# Mutating a minibinder against a metal-sulfur cluster assembly factor

The target was a metal-sulfur cluster assembly factor from the Terrabacteria group, possibly a single domain of it: MTEQEAWQALAGVVDPELGIDIVELGLVYRVEVDEHVVSVLMTLTTPGCPLHDVIVDGVERALTREGGQRVEVELTFDPPWDPERIGVAGLRDLGAPGSGG

The starting binder was an 83-residue helical miniprotein: SLERAAGLAYMRENFAQRMGERAATEILRELLKVAEETAGLSDRDQRRTLLRAARRVGRRHGVSDTMADVMVYVMMLYMAAYP

Computed backbone of the complex, before any changes:
Amino acid sequence: MTEQEAWQALAGVVDPELGIDIVELGLVYRVEVDEHVVSVLMTLTTPGCPLHDVIVDGVERALTREGGQRVEVELTFDPPWDPERIGVAGLRDLGAPGSGG
Amino acid sequence: SLERAAGLAYMRENFAQRMGERAATEILRELLKVAEETAGLSDRDQRRTLLRAARRVGRRHGVSDTMADVMVYVMMLYMAAYP
């Protein structure tokens, strides 16, 4: 799978608490793809989140292809996540102000 | 303004879908009160006070600190957009 395909697959992984995909939330810090490995560096909204396994499992499932590259997911909290990382589409899903007033 | 009030009601409705009507209403009510009480503070100090208040009320309703923080952020966007 290509890096573009990996980013598209990651955008299908939804944070179950906020109901927003992990790319839009700003949880994905880096994606690297070579012939052998798809590597993801990501964070969580909270280090102690009880649902972190659900999100990480969702990432692994989204990137796993039969006969494809190995998937490596690394969690980091440096830098820690904050709400300013949420993209425009995610903010609108949360009811943030729109251009139409 | 009427636009701000309508926007905050819309925000409340969206958060109510995630946390329940009572939680969303009580957190927003507290945040509006605190925002008024802290209007003379720097933006940083006001935000810190709002975050503390949202988390405190949120915990009483089973709302995570993350969700409470996000609600503060969205409310402050409305306050800035509709002064």

The site combined target loop residues, including E17, L18, T45, W81 and G95 to P97, with helical ones, including P83, E84 and L91 to L94. Binder helix 4 ran across it from T66 to A81, while binder helix 1 lay beside target D93, L94 and G95. All structures and binding effects described here were inferred by computation, not observed in experiments.

Each mutant was built on the running best, initially the starting binder, and compared with it. Mutations always refer to the binder and were carried forward only where stated.

## The start of helix 4, and helix 3

A change was made to the binder: M67N. Near the start of helix 4, M67 had rested against target E17 and L18. The predicted outcome for binding was a large decline. The mutant could not be placed on the target with confidence. Asparagine is shorter and more polar than methionine, and probably could not cover the leucine as well.

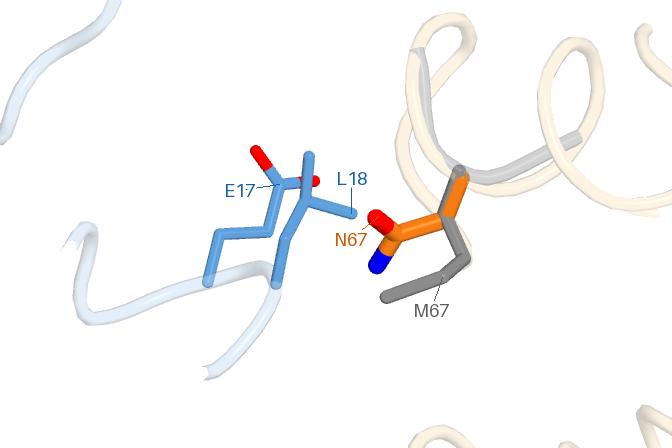
M67N laid onto the earlier design's pose beside target E17 and L18, with the old side chain gray, the new one orange and target residues blue. Only one of the repeated predictions is pictured each time, with dashes for its possible hydrogen bonds; only those that persist from model to model count as bonds in the text.

D43E lengthened an acidic side chain in helix 3 that had no steady contact with the target. Carrying it, the binder was predicted to interact more strongly than the running best, and D43E was carried forward. E43 also stayed clear of the target, so the contacts did not explain the gain. Glutamate generally suits helices better than aspartate, which may have steadied the fold.

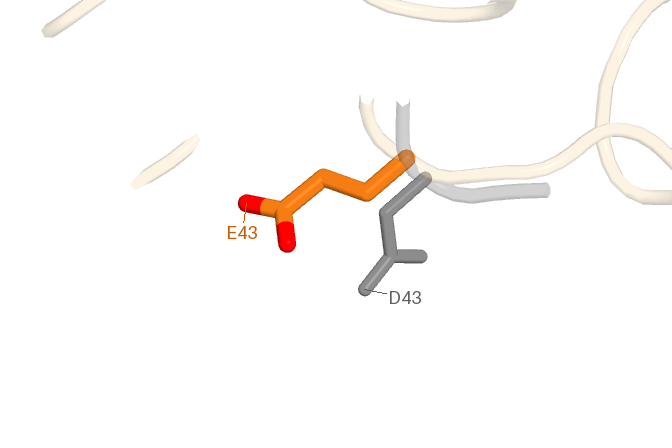
D43E, with no target residue close enough to be drawn.

## Helix 1 beside target L94 and G95

M11H/V74I altered two helices. M11, in helix 1, had only grazed target L94 and G95, while V74, in helix 4, had sat against target A96. The predicted annotation for the pair was strongly affinity-reducing. The pose shifted, with H11 brushing target E24 and I74 meeting target I20 and I86. Binder N14 and R18 found new backbone hydrogen bonds around target P16 and L18, but Y10 and N14 left target G95, and N14 also left target L94. The new contacts apparently did not repay those losses, though neither mutation could be singled out.

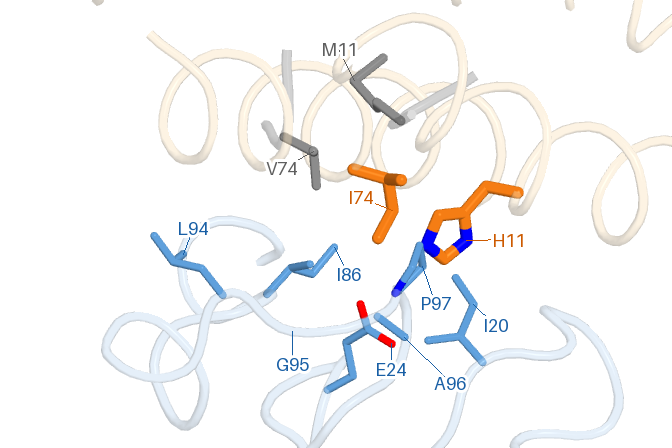
M11H/V74I with target I20, E24, I86 and L94 to P97.

Next came Y10N, in helix 1, where the tyrosine had lain against target G95. The modelled outcome for binding was a steep decline. N10 hardly reached the glycine, and binder N14 lost its contact there too. Glycine leaves the backbone exposed for a flat ring to cover, and asparagine was probably too small for the job.

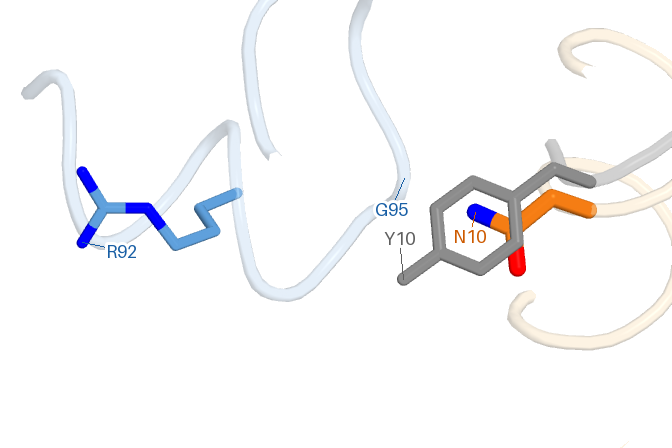
Y10N with target R92 and G95.

N14R put a long, positive side chain one turn along helix 1, where N14 had touched target L94 and G95. With it, the binder formed a predicted interaction far weaker than that of the running best. R14 hydrogen-bonded to the backbone of target D93 and stayed against L94, but gave up G95. Losing the glycine contact may have cost more than the hydrogen bond supplied in this background.

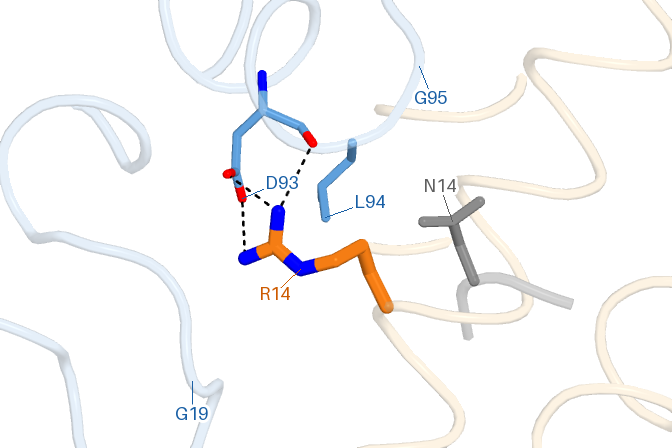
N14R with target G19, D93, L94 and G95.

M11V/F15M replaced two hydrophobic residues in helix 1. M11 had been at the fringe of target L94 and G95, and F15 had leaned on L94. The pair was computed to be strongly affinity-reducing. M15 still met target L94, and V11 skimmed G95. Farther away, binder M67 lost target E17, and binder V70 lost target L18 and I86. Smaller side chains in helix 1 may thus have disturbed the seating of helix 4.

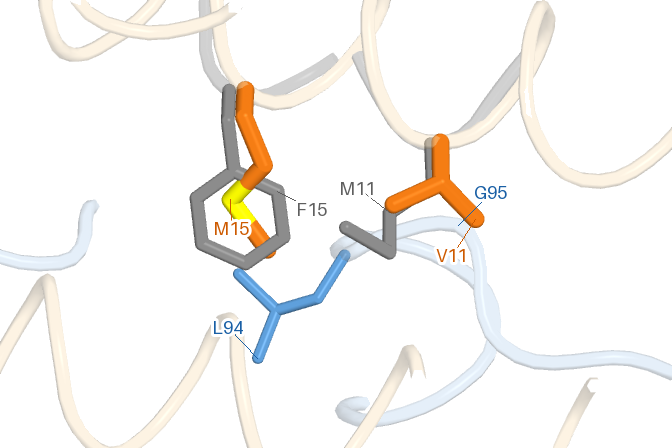
M11V/F15M with target L94 and G95.

## The middle of helix 4 and the neighbouring face of helix 1

The binder received two changes in helix 4: D69E/V70W. D69 had made only glancing contact with target P83, whereas V70 had nestled among target L18, P83, I86 and L94. The expected outcome for binding was a large decline. No reliable pose emerged. Tryptophan was plausibly too bulky for a space that fitted valine, although D69E may have contributed.

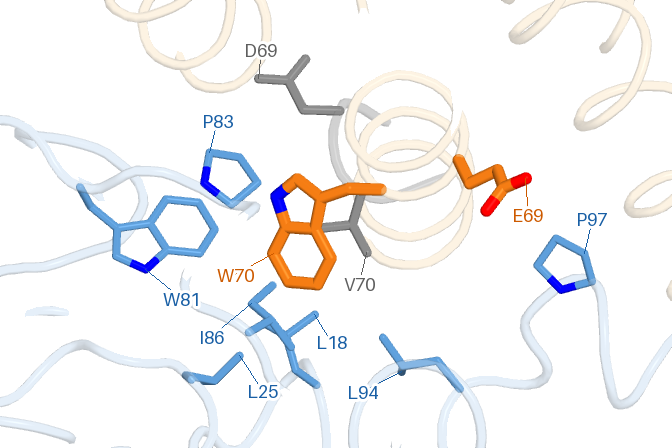
D69E/V70W with target residues including L18, W81, P83, I86 and L94.

M11E introduced a negative charge where methionine had lightly touched target L94 and G95. This mutant's computed interaction was much weaker than that of the running best, and its placement was uncertain. So slight a contact hardly explained so large a loss. M11 may instead have helped hold helix 1 against the rest of the binder, a role that glutamate would fill poorly.

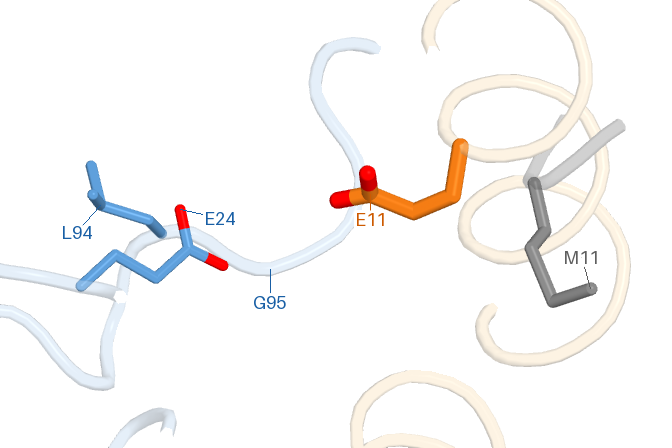
M11E with target E24, L94 and G95.

Y10K/F15L removed two aromatic rings from helix 1, which had covered target G95 and L94, respectively. The prediction marked it as strongly affinity-reducing. The model did not settle on a dependable complex. Neither lysine nor leucine offers a broad, flat face, and the loss at position 10 echoed Y10N, but the separate effects were unknown.

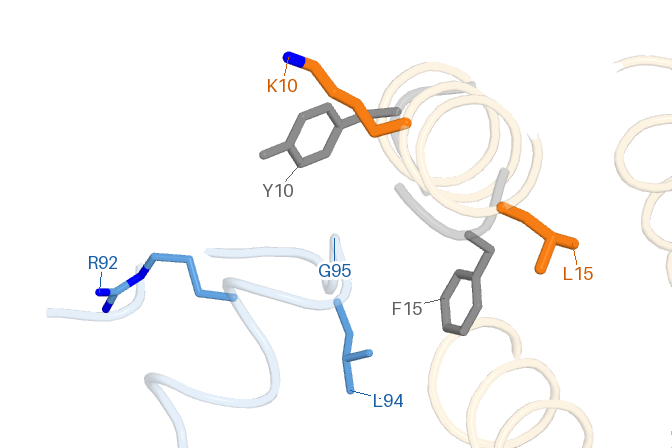
Y10K/F15L laid onto the earlier design's pose, with target R92, L94 and G95.

## Target P97 and the nonpolar surfaces around it

Another change was R47F/A81V. R47, in helix 3, had no consistent target contact, and A81, at the end of helix 4, had sat against target P97. The predicted outcome for binding was a sharp decline. The mutant had no trustworthy pose. Valine may have crowded the proline, or phenylalanine may have been a poor substitute for a charged residue near target E84.

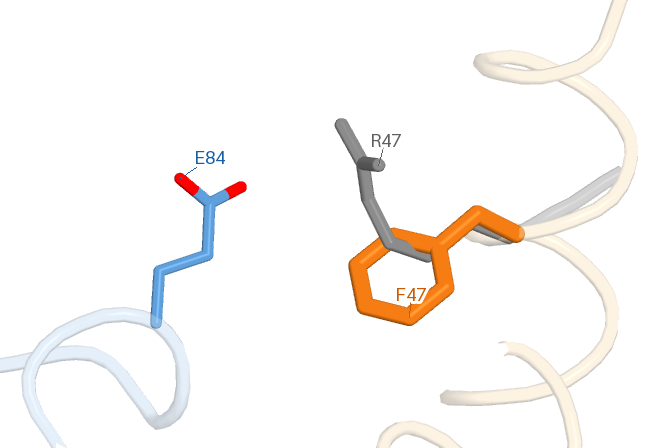
R47F laid onto the earlier design's pose, with target E84.

L77A/Y78I shrank adjacent side chains in helix 4. L77 had contacted target L91 and P97. Y78 had stretched along target G95, A96 and P97, hydrogen-bonding to the G95 backbone. Carrying both mutations, the binder was expected to interact far more weakly than the running best. A77 and I78 retained only faint contacts, and the hydrogen bond disappeared, as did one between binder T66 and target T46. Binder V74 reached target L94 and binder Y82 reached target P97, but these apparently could not replace the lost coverage.

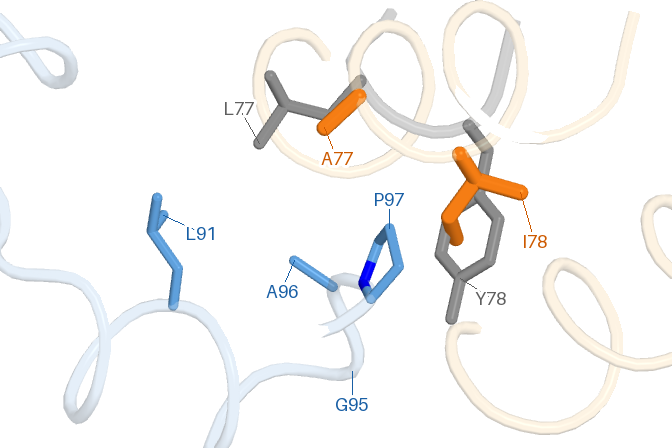
L77A/Y78I with target L91, G95, A96 and P97.

M11S placed a small polar residue in helix 1, where methionine had just reached target L94 and G95. Its computed annotation was strongly affinity-reducing, and no convincing pose was found. With histidine, valine and glutamate also appearing in much poorer mutants, the result suggested that a long, nonpolar side chain here supported the binder's own structure.

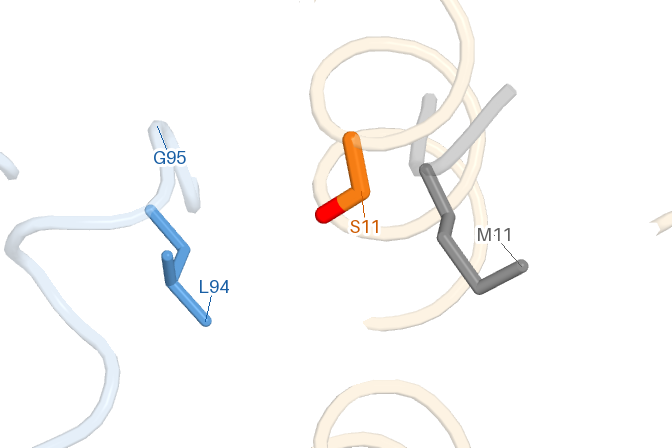
M11S with target L94 and G95.

A single change was then made in helix 4: Y78D. The tyrosine had covered target G95 to P97 and hydrogen-bonded to the G95 backbone. The modelled outcome for binding was a large decline. The binder's position on the target became uncertain. Like isoleucine, aspartate lacks tyrosine's ring and far-reaching hydroxyl, and it would also put a charge against a largely nonpolar loop.

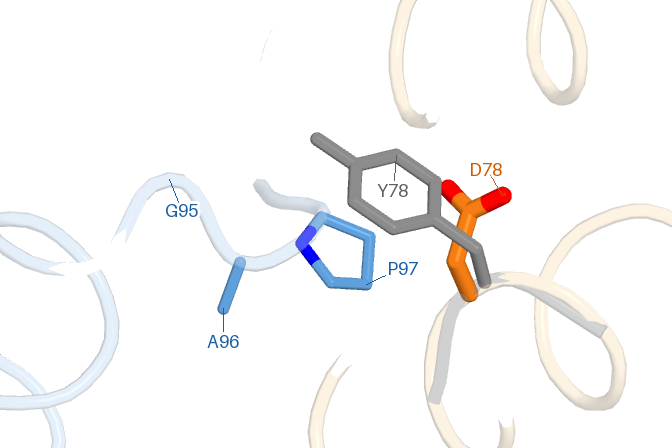
Y78D laid onto the earlier design's pose, with target G95, A96 and P97.

L31M/V70T combined mutations in helices 2 and 4. L31 had made no lasting target contact, while V70 had been surrounded by target L18, P83, I86 and L94. The resulting interaction was predicted to be much weaker than that of the running best. The complex could not be modelled confidently. Threonine resembles valine in shape but swaps a methyl for a hydroxyl, which probably suited this oily patch poorly. An effect of L31M on the fold could not be excluded.

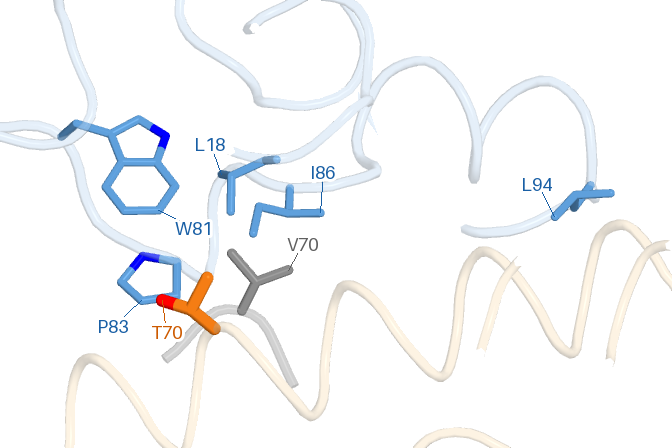
V70T with target L18, W81, P83, I86 and L94.

## Helices 1, 3 and 4 around target D82, E84 and D93

L51Q/M75F changed one residue in helix 3 and one in helix 4, neither in steady contact with the target. The predicted annotation was affinity-enhancing, and both were carried forward. Q51 and F75 also lacked regular target contacts. Elsewhere, binder R47 gained a salt bridge to target D82 and binder V70 gained contact with target W81, while binder T66 lost its hydrogen bond to target T46. The pair may have adjusted how the helices sat together, though neither mutation was tested alone.

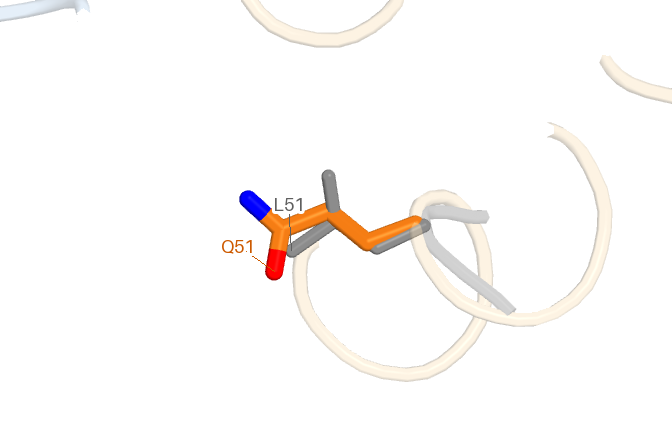
L51Q, with no target residue close enough to be drawn.

The binder was next given N14R/A39E. N14, in helix 1, had rested on target L94 and G95, and A39, in a loop, had no stable target contact. The computed outcome for binding was an improvement, and both mutations were carried forward. R14 kept the contacts with target L94 and G95, and added a salt bridge and a backbone hydrogen bond to target D93. Binder R18 traded its backbone hydrogen bond to D93 for a salt bridge, while E39 stayed off the target.

N14R alone had fared much worse, losing target G95 and forming no salt bridge. Its better fit here could have come from A39E, from the inherited L51Q/M75F, or from both. The lesson was that a mutation's predicted value can depend on its background.

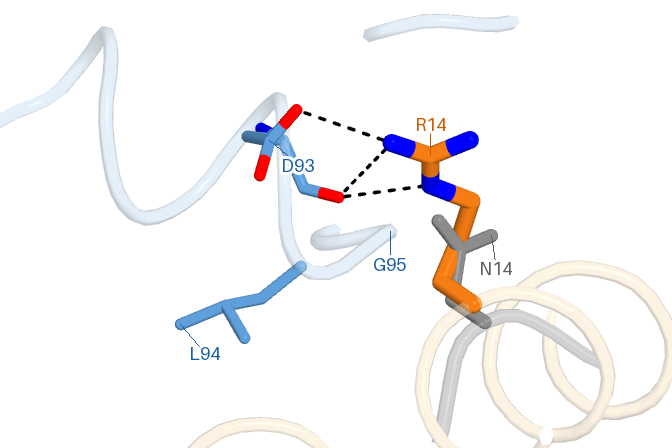
N14R with target D93, L94 and G95.

D69A/Y73R changed two residues in helix 4. D69 had scarcely met target P83, and Y73 had lain against target P83, E84 and L91. Carrying this pair, the binder had a modelled interaction far weaker than that of the running best. A69 still grazed P83, while R73 kept the tyrosine's partners and added a salt bridge to target E84. However, binder R14 and R18 lost their salt bridges to target D93, and binder R47 lost its bridge to target D82. The local gain seemed to be outweighed by disruption elsewhere, which either mutation could have caused.

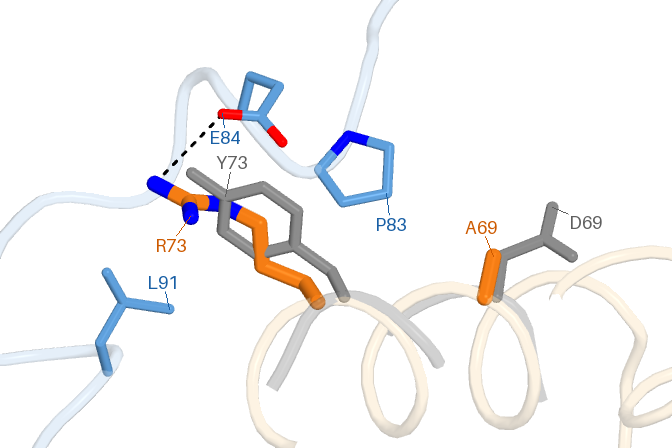
D69A/Y73R with target P83, E84 and L91.

F15H/R47E affected helices 1 and 3. F15 had pressed against target L94, and R47 by now formed salt bridges with target D82 and E84. The pair was predicted to be strongly affinity-reducing, and it yielded no credible pose. Glutamate at position 47 would be expected to repel both target acids, while histidine would offer L94 a more polar ring. Either could have contributed.

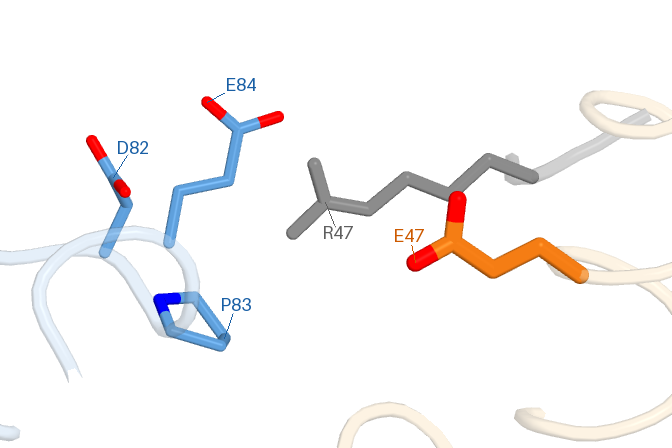
R47E with target D82, P83 and E84.

## What the target wants from a binder

The best design overall carried N14R/A39E/D43E/L51Q/M75F. It was predicted to bind far better than the starting binder, with a confidently modelled interface.

Its sequence was: SLERAAGLAYMRERFAQRMGERAATEILRELLKVAEETEGLSERDQRRTLQRAARRVGRRHGVSDTMADVMVYVFMLYMAAYP

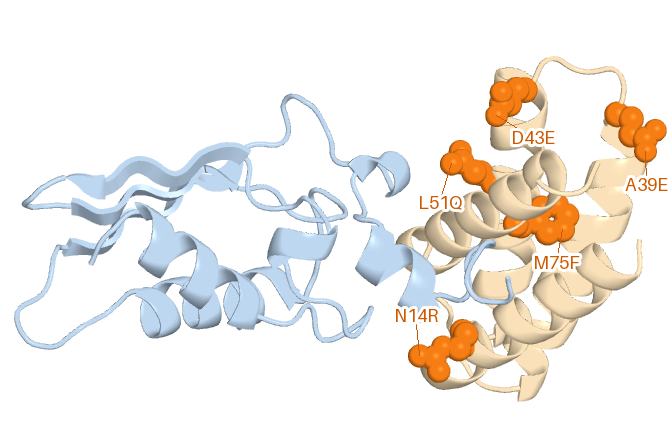
The whole final complex, with the target pale blue, the binder pale orange and the side chains that differ from the start as orange spheres.

The predictions favored a largely nonpolar face on binder helix 4: long, flexible M67 against target E17 and L18, compact V70 among target L18, W81, P83, I86 and L94, and aromatic Y73 over target P83, E84 and L91. Binder V74, L77, Y78 and A81 covered the target's G95 to P97 loop, with Y78 supplying both a ring and a backbone hydrogen bond. Binder S64 and T66 added hydrogen bonds to target E17 and T45.

On helix 1, the predictions favored aromatic Y10 and F15 against target G95 and L94, and methionine at position 11 despite its slight contact. Around this nonpolar centre, they favored arginines facing the target's acids: binder R14 and R18 at D93, and binder R47 at D82 and E84. Arginine at position 14 was favored only with other mutations present.

The models argued against small or polar replacements at binder positions 10, 11, 67 and 78. On the less direct evidence of paired mutations, they also argued against bulk or polarity at 70, loss of the ring at 15 and a negative charge at 47. Overall, they favored leaving the nonpolar contacts intact and exploring the positions around and behind them.